Edits to a nanobody modelled against a Capnocytophaga lipocalin-like protein

The starting design is a 112-residue nanobody that sits against strands and loops of its target, a lipocalin-like domain-containing protein from Capnocytophaga. All structures and binding changes described here come from computational assessment of predicted interfaces, not from measurement.

Target sequence: MKYISLFFISVFVGITTSCKQEITKQELSALNGYWEIEKVTTAEGQVKEYKINTTVDYIQLEENEKGFRKKVYPNLNGRYQTSDNAEFFTLKKNTDTQWEIIYQTNENTWTEILTSINANHFQVLNQAGVTYHYKRWQSFDLQQ

Starting design: EVQLVESGGGLVQAGGSLRLSCVASGITVRYSILAWYRQPPGNERDWVATIIGSLTDYADSVKGRFTVSRDNAKNTLYLQMNSLEPEDTATYYCWDLGSKIWGQGTLVTVSS

Predicted complex (target, then binder):
């Protein structure tokens, strides 16, 4: 009787690199300007897309990682106005190297995680696990 | 800190042309909603023109004569004023909708 023992040494050579890149402080300047919601992804993964928006958000980032966000809407003369009240925020990098947007109003504080940003889009994750996808408002929707 | 600085005003004869400039800091002109206003002597400030993305809009009194534009590389807003009339005499201001900041103004005087 002959026993053949095959010893298979499985060497995991696979190195998986994360595709998620850290957002740099310099990239934060792209938050400036006017934004409209493109789609919302719920914590369960369901997606609601938006084709036509009646409101736009204006974001202004200041040098000390602080800024504000206002609503934009047409006034009675057909020109645009911003809301009288702003939502003030601070950008802070957390211990996991993620950028947090920390909003502060008189009554409330809440936090969103900035998960991606470029010249034309940004994405945030809220505390309820909902992802908001914004596209830059380029006024072509107003020209239709 | 948002700052808007107008220039290019002066004295011009009726029928002439001027180009006004508004140099911005603290905002990105590419992504801003910007407007020109004017204040005639002794009068209230009047809307002239707005630029938002590729969209422009004008007061009826200046349509066809004035053109608003921008140079994103120079972070500068422009107002090209052609076929100037004495009624165009005013201090011209640029204005940023987002910050609600005004420039200090540049005087345009159109002589008959």
């Amino acid at each position: 009787m002959k026993y053949i023992s095959l010893f298979f040494i499985s060497v995991f050579v696979g190195i998986t690199t994360s595709c998620k890149q850290e957002i740099t402080k310099q990239e934060l300047s792209a938050l400036n300007g006017y934004w409209e919601i493109e789609k919302v992804t719920t914590a369960e993964g369901q997606v609601k897309e938006y084709k036509i928006n009646t409101t736009v958000d204006y974001i202004q980032l200041e040098e000390n990682e602080k800024g504000f966000r206002k609503k934009v809407y047409p006034n009675l003369n057909g020109r645009y106005q911003t809301s009288d009240n702003a939502e003030f925020f601070t950008l802070k990098k957390n211990t996991d190297t993620q950028w947090e947007i920390i909003y502060q109003t008189n009554e409330n504080t809440w936090t969103e995680i900035l998960t991606s940003i470029n010249a034309n889009h940004f994405q945030v994750l809220n505390q309820a696990g909902v992802t908001y996808h914004y596209k830059r408002w380029q006024s072509f929707d107003l020209q239709q | 800190e948002v700052q808007l600085v107008e220039s290019g005003g002066g004295l011009v004869q009726a029928g002439g042309s001027l180009r006004l400039s508004c140099v911005a800091s603290g905002i990105t002109v590419r992504y801003s909603i910007l407007a020109w206003y004017r204040q005639p002597p002794g009068n209230e400030r009047d809307w002239v023109a707005t630029i938002i993305g590729s969209l422009t809009d004008y007061a009826d009194s200046v349509k066809g004569r004035f053109t608003v534009s921008r140079d994103n590389a120079k972070n500068t807003l422009y107002l090209q004023m052609n076929s100037l009339e004495p009624e165009d005499t005013a201090t011209y201001y640029c204005w940023d909708l987002g910050s609600k900041i005004w420039g200090q103004g540049t005087l345009v005087t159109v002589s008959s």

Numbering is sequential along each chain and follows no antibody scheme. All three binding loops (CDRs) meet the target. In CDR1, Tyr31 rests on target Arg136, and Ile33 on target Tyr34 and Trp137. Ile52 of CDR2 contacts target Ser139, and framework Trp47 contacts target Arg79. In CDR3, Leu97 lies along target Tyr80, Gln81 and Thr82, the Gly98 backbone hydrogen-bonds to target Tyr34 and Lys70, and Lys100 meets target Thr82 and forms a salt bridge with target Asp84.

1. The first candidate combines Y31T and G98R, replacing the tyrosine on target Arg136 and the glycine bonded to target Tyr34 and Lys70. This variant is predicted to bind far worse than the start. It cannot be placed reliably on the target. Losing an aromatic ring or crowding the glycine site could each be responsible.

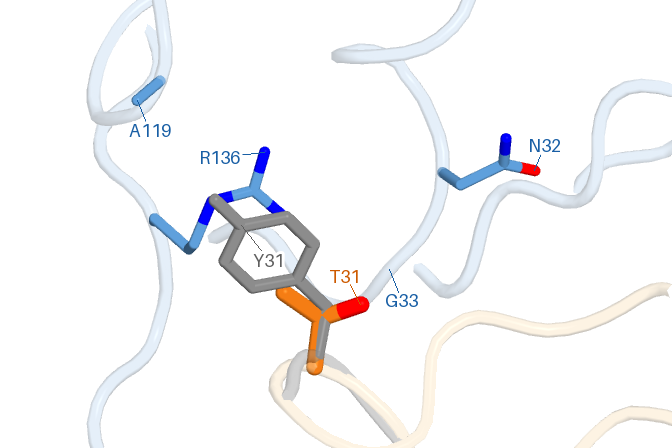
Y31T on the earlier design's pose, with the old side chain gray, the new one orange, and target Asn32, Gly33, Ala119 and Arg136 blue. Throughout, dashed lines are the polar contacts of just the one model drawn; the description keeps to bonds found in a majority of the models.

2. G98Y alone puts a large ring on the residue whose backbone bonds to target Tyr34 and Lys70. With this edit, we expect looser binding than at the start. No dependable placement emerges. Glycine probably lets the loop approach the target more closely than a bulky residue can.

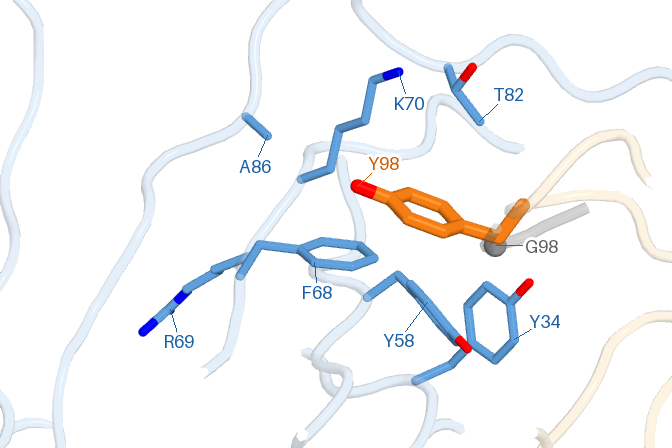
G98Y with target residues including Tyr34, Tyr58, Lys70 and Thr82.

3. L55N changes a CDR2 leucine that only grazes target Ser139. The predicted interface is likely better than that of the start, and the edit is kept. Asn55 lies against target Phe140. A polar amide may suit this loop edge better than a hydrophobic side chain with little to bury itself against.

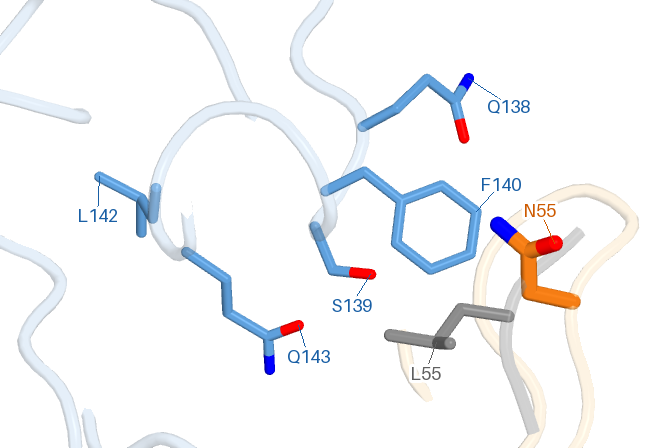
L55N beside target Gln138, Ser139, Phe140, Leu142 and Gln143.

4. I33V shortens the side chain on target Tyr34 and Trp137. It comes with L97H, at a leucine that now contacts target Tyr34, Tyr80, Gln81 and Thr82, with a backbone hydrogen bond to the last. The pair is computed to destabilize the complex greatly relative to the best design so far. The binder's position is uncertain, but both edits plausibly weaken hydrophobic contact with the target's aromatic rings.

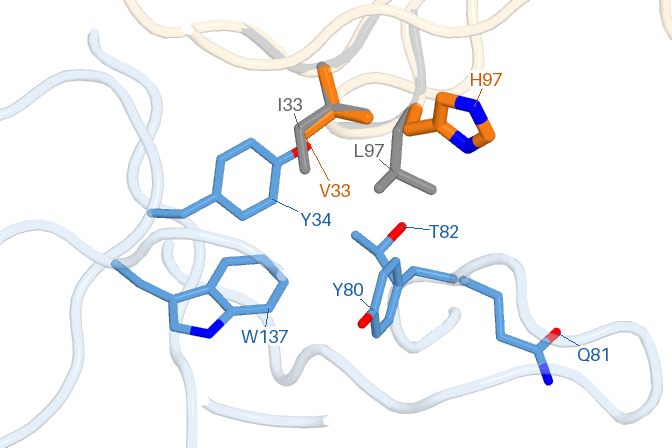
L97H and I33V on the earlier pose, with target Tyr34, Tyr80, Gln81, Thr82 and Trp137.

5. The binder is altered by I33V alone, which removes one carbon from the residue touching target Tyr34 and Trp137. Its predicted grip is thereby loosened sharply, with no reliable placement. This edit is thus sufficient for a large loss, perhaps because valine is too short to reach both rings. The separate effect of L97H remains unknown.

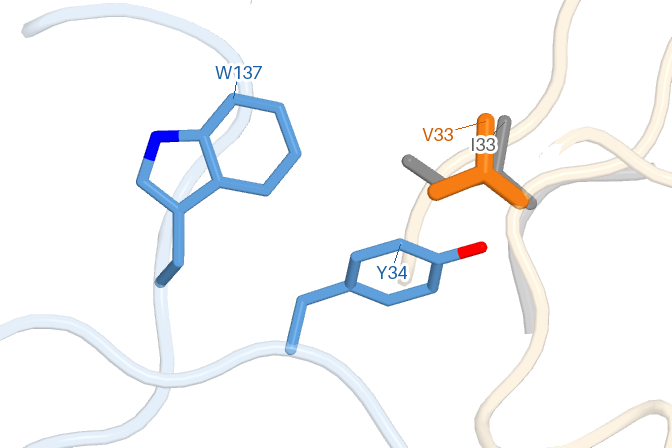
I33V beside target Tyr34 and Trp137.

6. G53A, L97M and S99D come together. Binder Gly53 only brushes target Gln138, Ser99 brushes target Tyr58 and Gln60, and Leu97 lies on target Tyr34 and Tyr80 through Thr82. The variant is predicted to bind far worse. Its contacts cannot be assigned, so the added methyl group, the more flexible methionine and the new negative charge all remain possible causes.

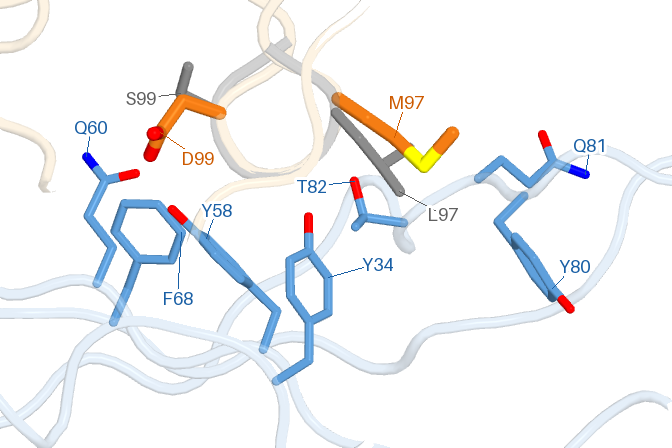
L97M and S99D on the earlier pose, with target residues including Tyr34, Tyr58, Gln60 and Tyr80.

7. I52L reshapes a side chain touching target Tyr80 and Ser139, while L97G removes the one lying on target Tyr34 and the Tyr80 strand. With both introduced, we expect much looser binding. The binder finds no trustworthy position. Losing the leucine's hydrophobic surface and making CDR3 more flexible is a plausible cause, although neither edit is isolated.

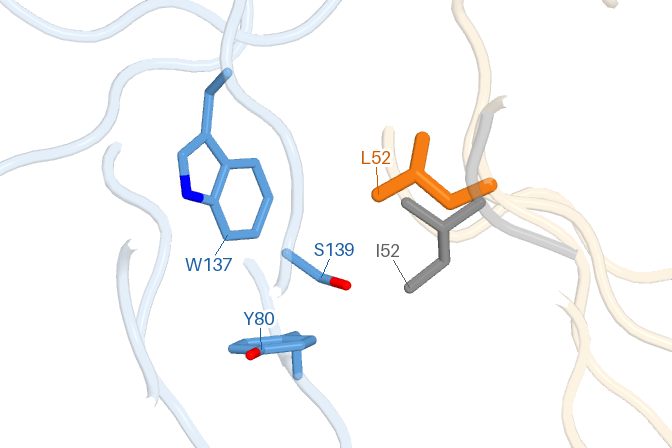
I52L on the earlier pose, with target Tyr80, Trp137 and Ser139.

8. K100M replaces a lysine that rests on target Thr82, hydrogen-bonds to its backbone and pairs with target Asp84. The modelled interface is likely better than that of the best design so far, so K100M joins L55N. Met100 only skims target Lys70 and Thr82, and binder Ile52 loses contact with target Ser139. These contacts do not explain the gain, though an exposed salt bridge often contributes little because water solvates both charges well.

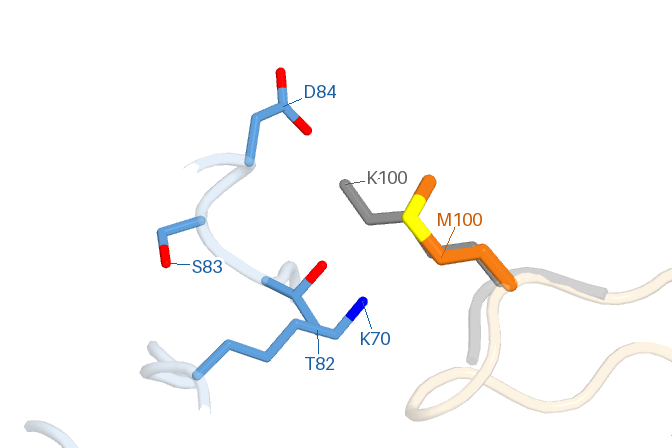
K100M with target Lys70, Thr82, Ser83 and Asp84.

9. T28N changes a CDR1 residue with no consistent target contact, and T50A a CDR2 residue lightly touching target Arg79. Together they are computed to destabilize the complex greatly. Neither Asn28 nor Ala50 contacts the target steadily, leaving the loss unexplained. An indirect effect on loop shape is possible.

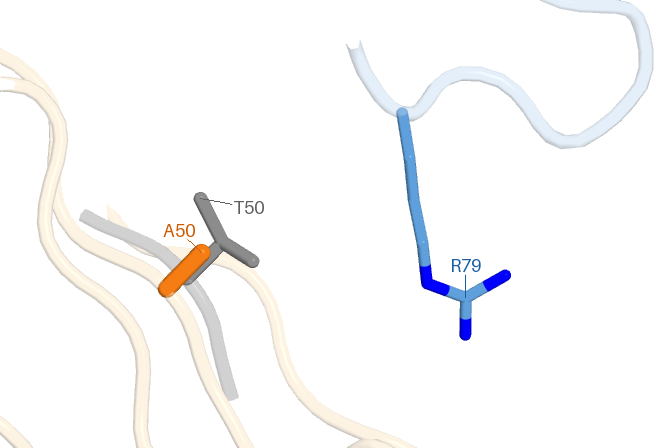
T50A with target Arg79.

10. The binder is altered by Y31R and S32L, where the tyrosine rests on target Arg136 and the serine just reaches target Tyr34. Its modelled grip is much loosened. No dependable arrangement results. Arg31 might repel target Arg136, or Leu32 might crowd the loop, and the two cannot be separated here.

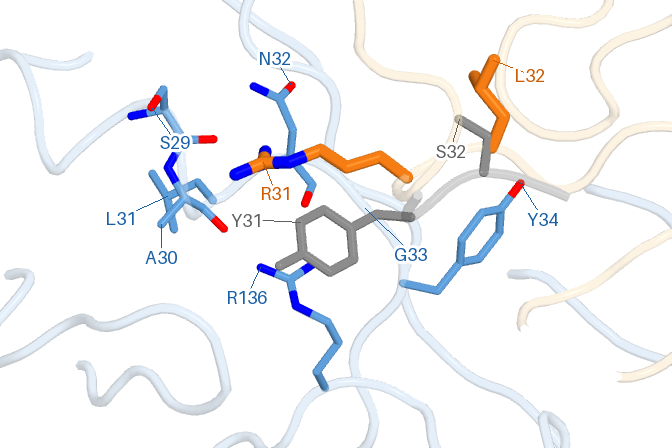
Y31R and S32L on the earlier pose, with target Ser29 through Tyr34 and Arg136.

11. I33V is paired with G98F, changing the isoleucine on target Tyr34 and Trp137 and the glycine bonded to target Tyr34 and Lys70. This variant is predicted to bind far worse, and its position is unresolved. The result agrees with the losses from Val33 alone and from an aromatic ring at binder position 98.

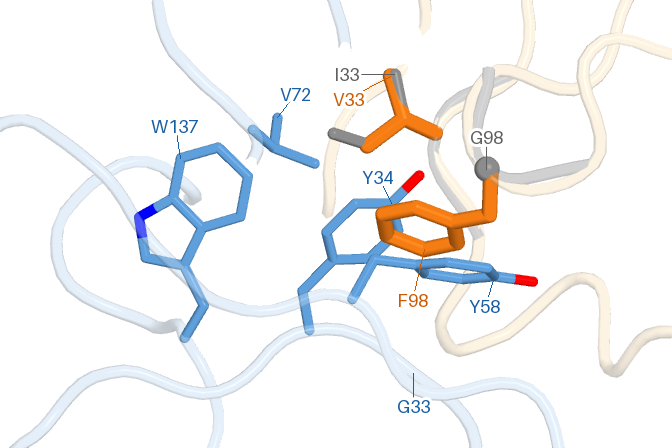
G98F and I33V on the earlier pose, with target residues including Tyr34, Tyr58, Val72 and Trp137.

12. This candidate combines I33L, T50A and N55D. Beforehand, Ile33 contacts target Tyr34 and Trp137, Thr50 grazes target Arg79, and Asn55 now only brushes target Phe140, Asp141 and Leu142. With these edits, we expect tighter binding, and all three are carried forward. Leu33 reaches target Tyr34, Tyr80, Trp137 and Phe140, and Ala50 also meets that phenylalanine. Asp55 lies against target Ser139 and Phe140, hydrogen-bonding to the serine and to the phenylalanine backbone. Binder Tyr31 gains target Ala30, while Ile52 trades target Tyr80 for Tyr34 and Trp137. Fuller coverage of the aromatic patch probably helps, but no single edit can be credited. T50A is evidently tolerated in this combination.

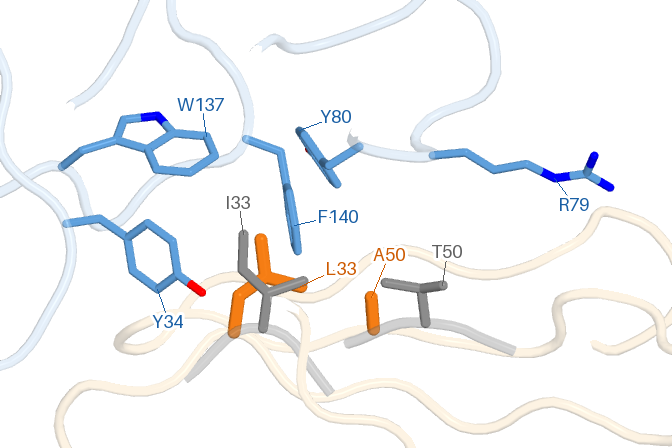
I33L and T50A with target Tyr34, Arg79, Tyr80, Trp137 and Phe140.

13. D96Y replaces a CDR3 aspartate in marginal contact with target Tyr58. The predicted interface is likely far worse than that of the best design so far. Tyr96 does press on target Tyr58 and hydrogen-bond to target Gln60. The Leu33 backbone also bonds to target Tyr34, and binder Trp47 and Ala50 reach target Tyr80. However, binder Tyr31 loses target Ala30 and Asn32, and Asp55 loses its bond to target Ser139. The ring may shift the binder at a cost that the new contacts do not repay.

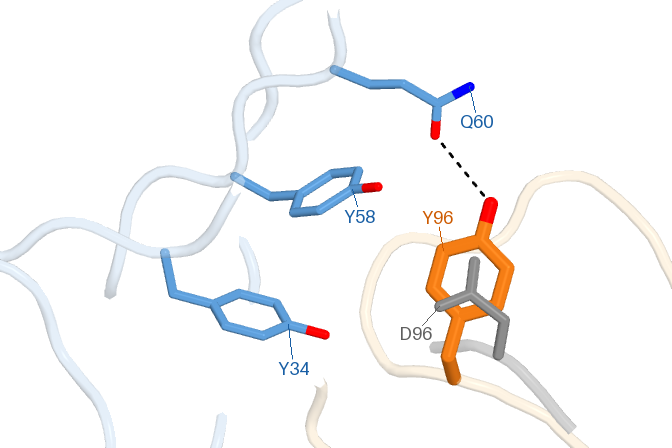
D96Y with target Tyr34, Tyr58 and Gln60.

14. I52L changes the residue touching target Tyr34 and Trp137 through Phe140, and D55N changes the aspartate bonded to target Ser139 and the Phe140 backbone. The pair is computed to stabilize the complex and is kept. Leu52 retains the aromatic partners, target Tyr34, Trp137 and Phe140. Asn55 rests on target Phe140 and hydrogen-bonds to the backbone of target Gln138. Elsewhere, the binder's Gly26 backbone bonds to target Gln60, and Trp47 meets target Leu142 and Gln143. Asparagine's side chain can donate a hydrogen bond where aspartate's cannot, which may help, though the edits are not separated. Tolerance of Leu52 here points toward L97G as the liability in candidate 7.

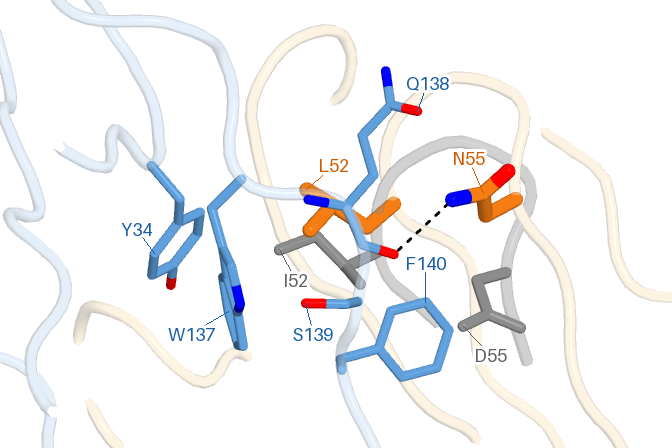
I52L and D55N with target Tyr34 and Trp137 through Phe140.

15. The binder is altered by L97Y, at a leucine now resting on target Tyr34 and Tyr80. Its predicted grip is loosened. Tyr97 makes only glancing contact with target Tyr34, Tyr80 and Thr82. Binder Gly26 loses its bond to target Gln60, Leu33 loses target Trp137, and Leu52 loses target Tyr34. The larger, rigid ring probably fits poorly and displaces the neighbouring loops.

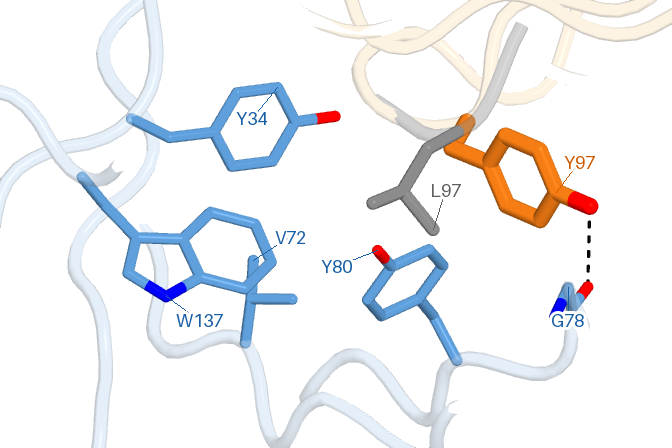
L97Y with target Tyr34, Val72, Gly78, Tyr80 and Trp137.

The best design overall is candidate 14, which carries I33L, T50A, I52L, L55N and K100M and is predicted to bind far better than the start, with a confidently modelled interface.

Final design: EVQLVESGGGLVQAGGSLRLSCVASGITVRYSLLAWYRQPPGNERDWVAAILGSNTDYADSVKGRFTVSRDNAKNTLYLQMNSLEPEDTATYYCWDLGSMIWGQGTLVTVSS

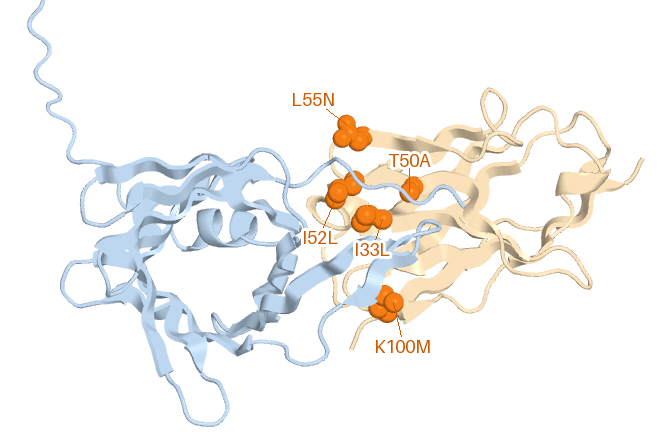
The final complex, with the target pale blue, the binder pale orange, and side chains that differ from the start as orange spheres.

The predictions favor a binder that covers the target's aromatic Tyr34, Tyr80, Trp137 and Phe140 with aliphatic side chains: leucines at binder positions 33, 52 and 97, accompanied by alanine at 50. They also favor keeping Gly98, whose backbone bonds to target Tyr34 and Lys70, and probably Tyr31, which rests on target Ser29, Asn32 and Arg136 but is never edited alone. At the margins, they prefer a small polar residue at 55 that can bond to the target's loop backbone, and methionine over lysine at 100, beside target Thr82. Further support comes from the binder's Gly26 backbone at target Gln60, and from binder Trp47, Asp57 and the Tyr58 backbone around target Gln143.

The predictions disfavor valine at binder position 33, bulk at 98, and tyrosine at 96 or 97. Every other replacement of Leu97 also accompanies a large predicted loss, though always alongside other edits. Against this target, side-chain shape and fit appear to matter more than added size or a salt bridge.